Reading a nanobody's interface with the toxin RelE

The target is the addiction module toxin RelE from Bacillaceae, possibly just one domain of it, and the binder is a 118-residue nanobody. All structures and binding effects described here are computed, not measured.

Target sequence: MNMGNEFWHEEIINFDLTIIAAQIQDFDVFYDSFTDSINKAKQKPFRPGWDLRYDLKEWFEYKFFSMKDPSLKDKPDMRFVYYYDRDYKNIYILAVGWRNAKETRSSDEQQSIFYIASERLKNYNPGCWRKIR

Starting design: QVQLQESGGGLVQPGGSLRLSCIASGRIDDILFVGWFRQVPGKERTFVSGISRSTDLLYYVNSVKGRFTISRDRAKNTVYLQMNSLKPEDTAVYYCAALTFETFKFYWGQGTQVTVSS

This is the structural model for those sequences.
Amino acid sequence: MNMGNEFWHEEIINFDLTIIAAQIQDFDVFYDSFTDSINKAKQKPFRPGWDLRYDLKEWFEYKFFSMKDPSLKDKPDMRFVYYYDRDYKNIYILAVGWRNAKETRSSDEQQSIFYIASERLKNYNPGCWRKIR
Amino acid sequence: QVQLQESGGGLVQPGGSLRLSCIASGRIDDILFVGWFRQVPGKERTFVSGISRSTDLLYYVNSVKGRFTISRDRAKNTVYLQMNSLKPEDTAVYYCAALTFETFKFYWGQGTQVTVSS
């Protein structure tokens, strides 16, 4: 069986996860949800309406919850931006974070995940990919 | 595989200062992020301050900005939390925690009590 690879942009490790660790109620719950969602994206990578436009054309968003037991009225608060290579079955995770820009009381305001993702493509470096699994 | 030991807690009057220390041992090269969290009895742990090992970026919850300062001493594998202008609301058990690369899970210290009271 030919199994594809999972790559993360290096800034996920350097920035996205540390920002999330600093703001989220329960990081372990977030992380389990994030990894489960990546696995679901691998199984069904081309979901109608989750394809992105403009600077992120050909990339997809995946919508997921950061909390364990969301209420029936809650909407997914988190996104990751990804590309799926059907030929090699590789998934590339470009950014992970909140759908909307969030104001924090840190030294800098947090940008929306889509802005962060588009900036990473503008400054694209092929060496940015870290193989996770 | 990472062990954390907190120290520096105690009883202090409002407006006073304390300095917490968190000494890391074991597989310390695996650490991505060290954070301070606090917990009041009957409530969940909440984030206070953190430092990214790879970028040296500093993080603070808004309620402590300007009063608390996180720093580290790489030679001693120690992260400090300098707490100034302490308020009764800062009373809690303070935990040091490290997020590690290989597991992406937090390892926790035993906690140190901080009490701000007249």

Numbering runs sequentially along each chain, with no antibody scheme. The nanobody sits against a largely helical face of RelE. In CDR1, L32 packs on the target's I13, and F33 on its T18 and A21. From CDR2, S54 and Y59 hydrogen-bond to the target's N14 and T18, while L57 rests on its F15. CDR3 lays L99, F101, F104 and F106 across the target's W8, I13, L17, A21, F27 and Y31.

Trial 1: what does Y59G/F104R/F106W do? Prediction: it comes out far behind the starting design, with no reliable pose. The glycine gives up a ring that lay on the target's T18, I19 and A22, the arginine brings charge to a site among its W8, L17 and Y31, and the tryptophan adds bulk by its A21 and F27. Any of these could be responsible.

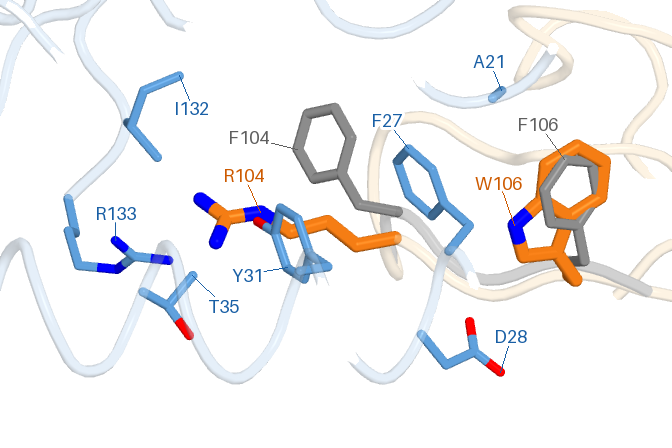
F104R and F106W laid onto the earlier pose near the target's A21, F27 and Y31, with old side chains gray, new ones orange and target residues blue. The close-ups each come from a single predicted structure, whose polar contacts are dashed; some don't hold up in repeat predictions, and the text doesn't count them.

Trial 2: how does F101Y fare? Prediction: it is expected to enhance affinity, and becomes the current lead. Both rings pack on the target's I13. The added hydroxyl may suit a partly exposed site, but no new contact explains the gain.

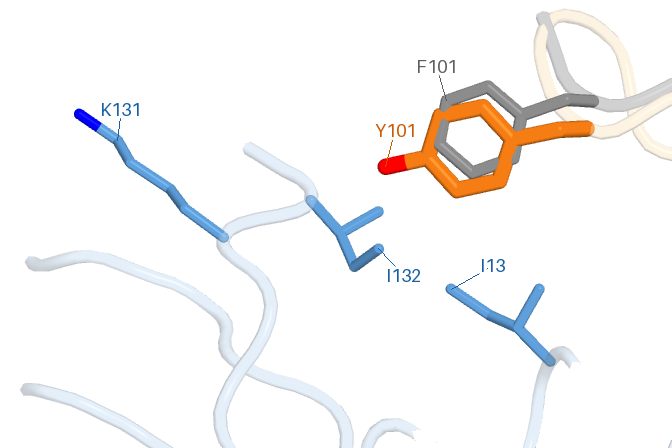
F101Y beside the target's I13, K131 and I132.

Trial 3: what about F106M? Prediction: it is expected to reduce affinity sharply. Methionine still meets the target's F27 but loses A21. A new backbone hydrogen bond to the target's D28 and a contact from the binder's L99 to L17 do not compensate, suggesting that a flat ring fills this space better than a flexible chain.

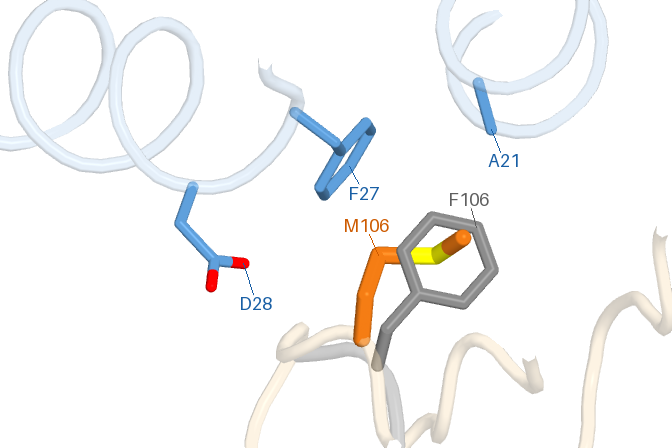
F106M with the target's A21, F27 and D28.

Trial 4: how does L57F compare with the current lead? Prediction: it comes out behind. Leucine packs on the target's F15, whereas phenylalanine finds no lasting contact. The larger, stiffer side chain probably cannot settle in the same spot.

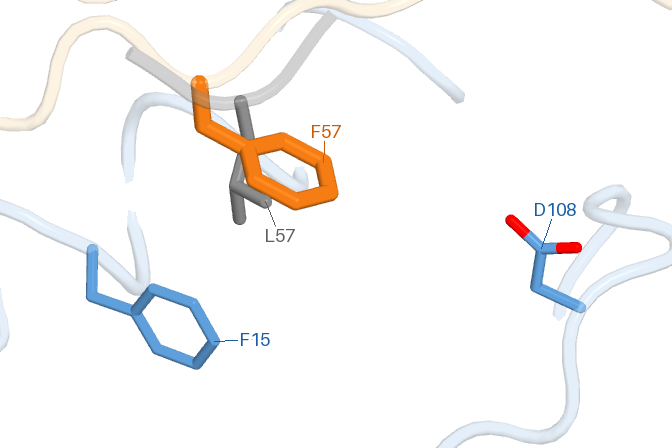
L57F near the target's F15 and D108.

Trial 5: what follows from Y101F/T103V in CDR3? Prediction: the pair falls far behind. Residue 101 still packs on the target's I13 and residue 103 still only grazes its Y31, but the backbone hydrogen bond from framework R45 to the target's Q25 disappears. Undoing trial 2 plausibly contributes, though the valine's share is unknown.

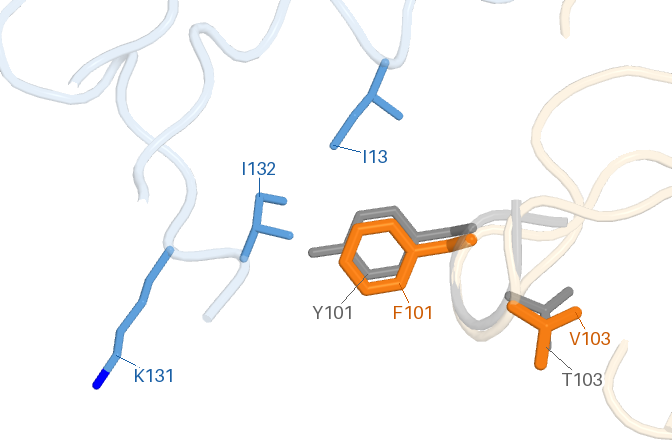
Y101F and T103V, with the target's I13, K131 and I132.

Trial 6: what happens with F33Y/F106G? Prediction: a large drop in affinity is expected, and no dependable pose emerges. Glycine removes the ring that covered the target's A21 and F27, while tyrosine adds a hydroxyl where F33 fits against its T18, A21 and A22. Trial 3 makes the missing ring a reasonable suspect without clearing the tyrosine.

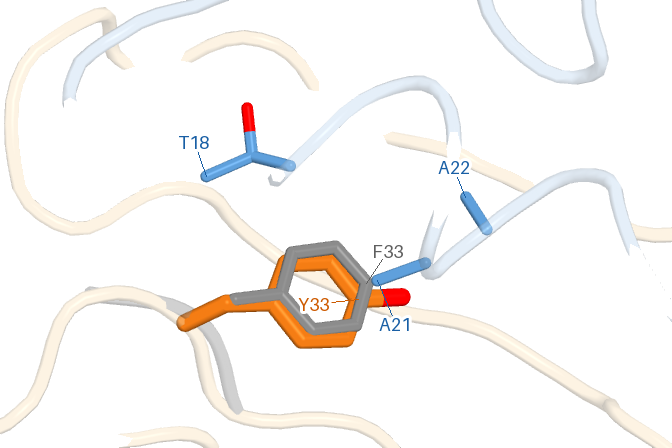
F33Y laid onto the earlier pose by the target's T18, A21 and A22.

Trial 7: where does F33P/S54N/K105R land? Prediction: far behind, and in a different pose. N54 hydrogen-bonds to the target's N14, as the serine did through that residue's backbone. Proline loses F33's hold on the helix, and R105 lacks even the lysine's faint contact with the target's D28 and D32. The lost ring may matter most, but it is not tested alone.

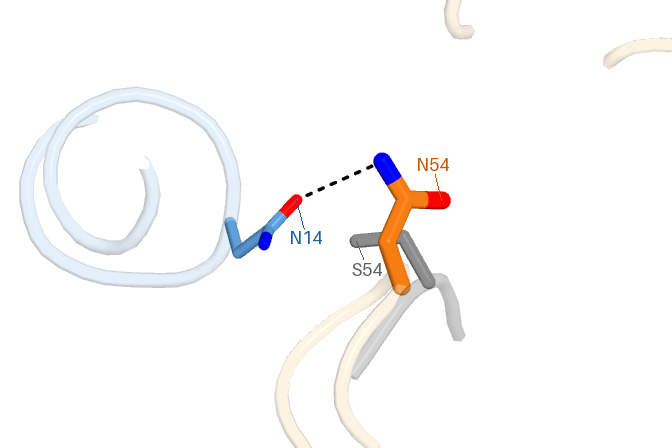
S54N at the target's N14, with the old binder laid onto the new pose.

Trial 8: what is the effect of F104L? Prediction: it is expected to reduce affinity greatly. Leucine reaches the same target residues as phenylalanine, namely W8, I13, L17 and Y31, so contact partners alone do not explain this. A broad ring probably fills this aromatic, hydrophobic patch more completely.

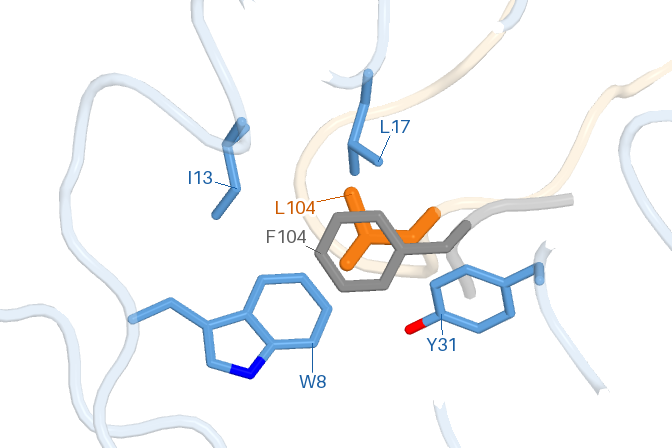
F104L among the target's W8, I13, L17 and Y31.

Trial 9: how does S54T/Y59W do in CDR2? Prediction: it trails the current lead by a wide margin. Threonine only brushes the target's N14, losing the serine's hydrogen bond. In the current lead, Y59 lies on the target's I19, A22, R105 and S106, and tryptophan trades the last two for T18. Either new side chain could be too bulky.

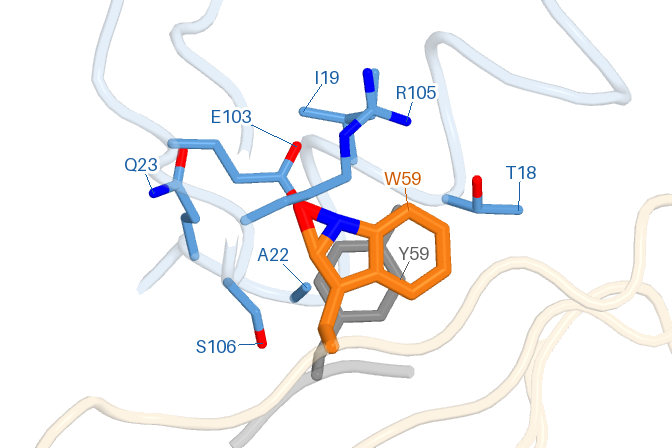
Y59W with the target's T18, I19, A22, R105 and S106.

Trial 10: what does S52A/E102G bring? Prediction: it comes out ahead and becomes the current lead, keeping Y101. Alanine packs on the target's T18 just as serine did, and residue 102 has no persistent contact in either form. Shedding a hydroxyl at a packed site could help, as could a more flexible CDR3, but the contacts do not say.

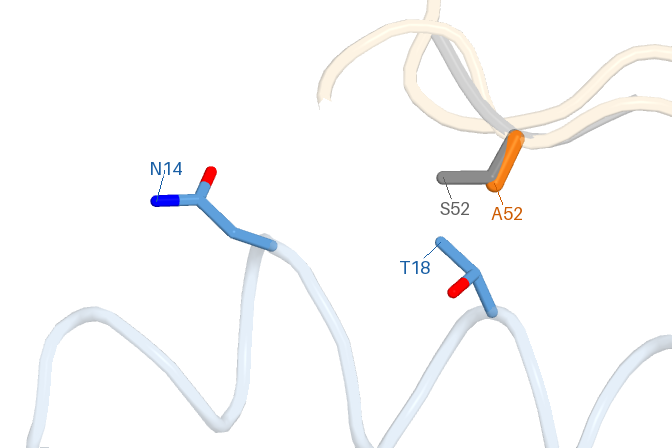
S52A next to the target's N14 and T18.

Trial 11: what about L32F/L58M/Y59N? Prediction: the trio is expected to reduce affinity. F32 extends from the target's I13 to L17 and T18, and L57 picks up its I19. However, N59 keeps only the target's A22, M58 loses a light touch on its R105 and S106, and F106 slips off its A21. The losses seem to outweigh the added packing.

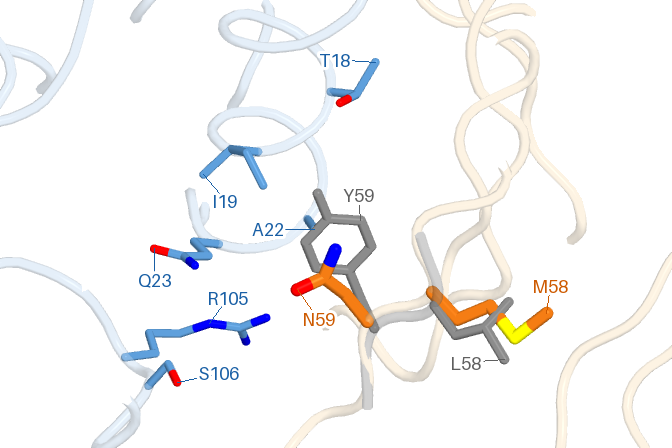
Y59N and L58M near the target's I19, A22, R105 and S106.

Trial 12: how does L32H/F33L/Y101I fare? Prediction: it finishes far behind, without a trustworthy pose. Both residues 32 and 101 had packed on the target's I13; one turns polar and the other loses its ring. F33's ring on the helix goes too, so several hydrophobic contacts may weaken together.

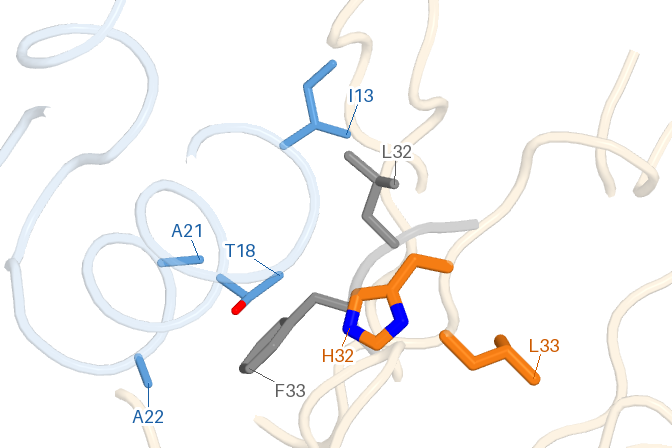
F33L and L32H laid onto the earlier pose by the target's I13, T18, A21 and A22.

Trial 13: what comes of A52G/T55A/Y59R? Prediction: affinity is expected to fall steeply, and the pose is uncertain. Glycine removes the methyl against the target's T18, and alanine trims a residue that just reached its N14 and F15. Arginine puts a positive charge near the target's R105, where repulsion is possible but unproven.

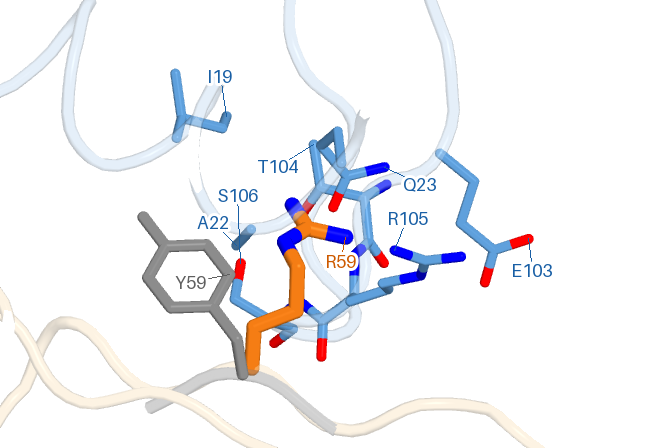
Y59R laid onto the earlier pose near the target's I19, A22 and R105.

Trial 14: what does F33W/Y101F/T103R do? Prediction: it comes out far behind, with no convincing placement. Tryptophan may crowd the target's T18, A21 and A22, and arginine adds a long charged chain near its Y31. The hydroxyl favored in trial 2 is also gone, so the cause cannot be singled out.

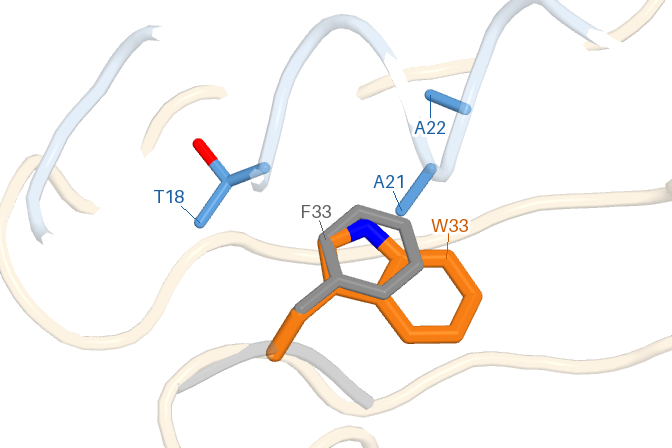
F33W laid onto the earlier pose against the target's T18, A21 and A22.

Trial 15: how does S54N/Y59W compare? Prediction: it is expected to reduce affinity. Asparagine adds a hydrogen bond to the target's N14, while tryptophan again gains its T18 and loses its R105 and S106. This setback is milder than trial 9's, but both residue 54 and the current lead differ. Tryptophan is the common suspect.

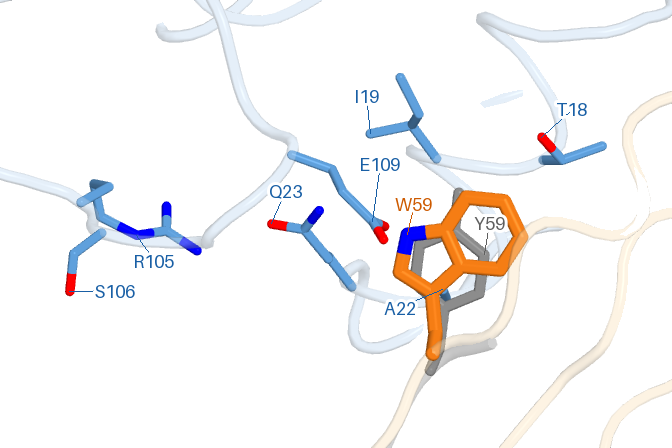
Y59W beside the target's T18, I19, A22, R105 and S106.

Trial 16: what happens with L58E/Y59V? Prediction: the pair lands far behind, and no pose is well supported. Glutamate might seem a partner for the target's R105, which L58 skims, but no such pairing can be established. Valine is probably too short to span the target's I19, A22, R105 and S106 as tyrosine does.

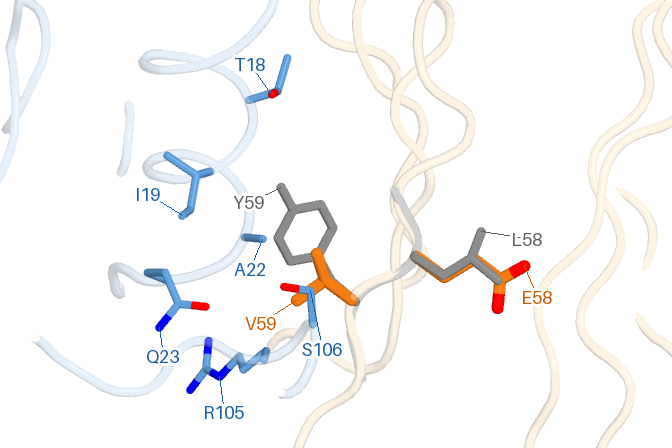
Y59V and L58E laid onto the earlier pose near the target's I19, A22, R105 and S106.

Trial 17: what is the result of I28T/L32I/S54A? Prediction: it is expected to enhance affinity, and takes over as the current lead. Residue 28 stays clear of the target, I32 keeps the contact with its I13, and A54 still packs on its N14. Elsewhere, Y59 gains packing on the target's T18, and F104 on its I132. The fit may be subtly better, though no single change can be credited.

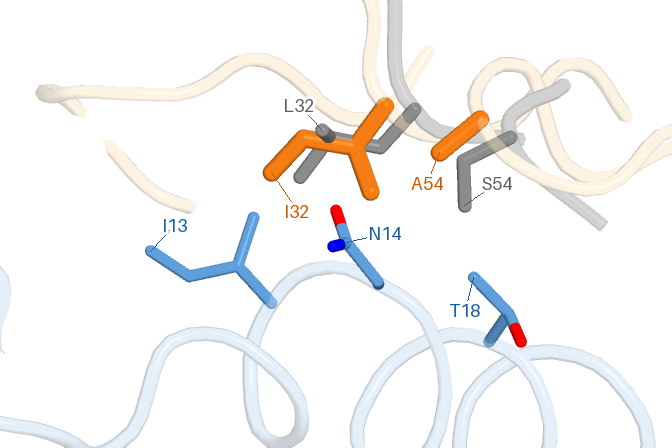
L32I and S54A with the target's I13, N14 and T18.

That design is the overall best. It carries I28T/L32I/S52A/S54A/F101Y/E102G and comes out far ahead of the start in the prediction, with a confidently modelled interface.

Final design: QVQLQESGGGLVQPGGSLRLSCIASGRTDDIIFVGWFRQVPGKERTFVSGIARATDLLYYVNSVKGRFTISRDRAKNTVYLQMNSLKPEDTAVYYCAALTYGTFKFYWGQGTQVTVSS

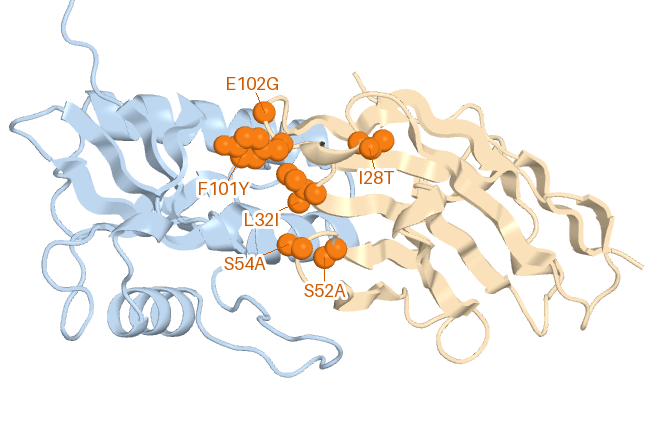
The whole final complex, with the target pale blue, the binder pale orange and side chains that differ from the start as orange spheres.

For this face of RelE, the predictions favor a mostly hydrophobic surface built on well-fitted rings. The clearest preferences, from single changes, are F104 on the target's W8, L17 and Y31, F106 on its A21 and F27, Y101 on its I13, and L57 on its F15. F33 and Y59 along the target's T18 to A22 stretch also look worth keeping: every variant replacing either falls behind, though always with other changes present.

Around these, the favored design has isoleucine at 32 and small alanines at 52 and 54. L99 packs on the target's F27, framework F47 packs on its A22, and E44 and the R45 backbone hydrogen-bond to its Q25. The predictions argue against swapping the CDR3 rings for aliphatic chains or enlarging L57 to phenylalanine, and more tentatively against tryptophan or charge at the ring positions. An extra hydrogen bond or contact is no assurance of a better predicted binder when existing packing is lost.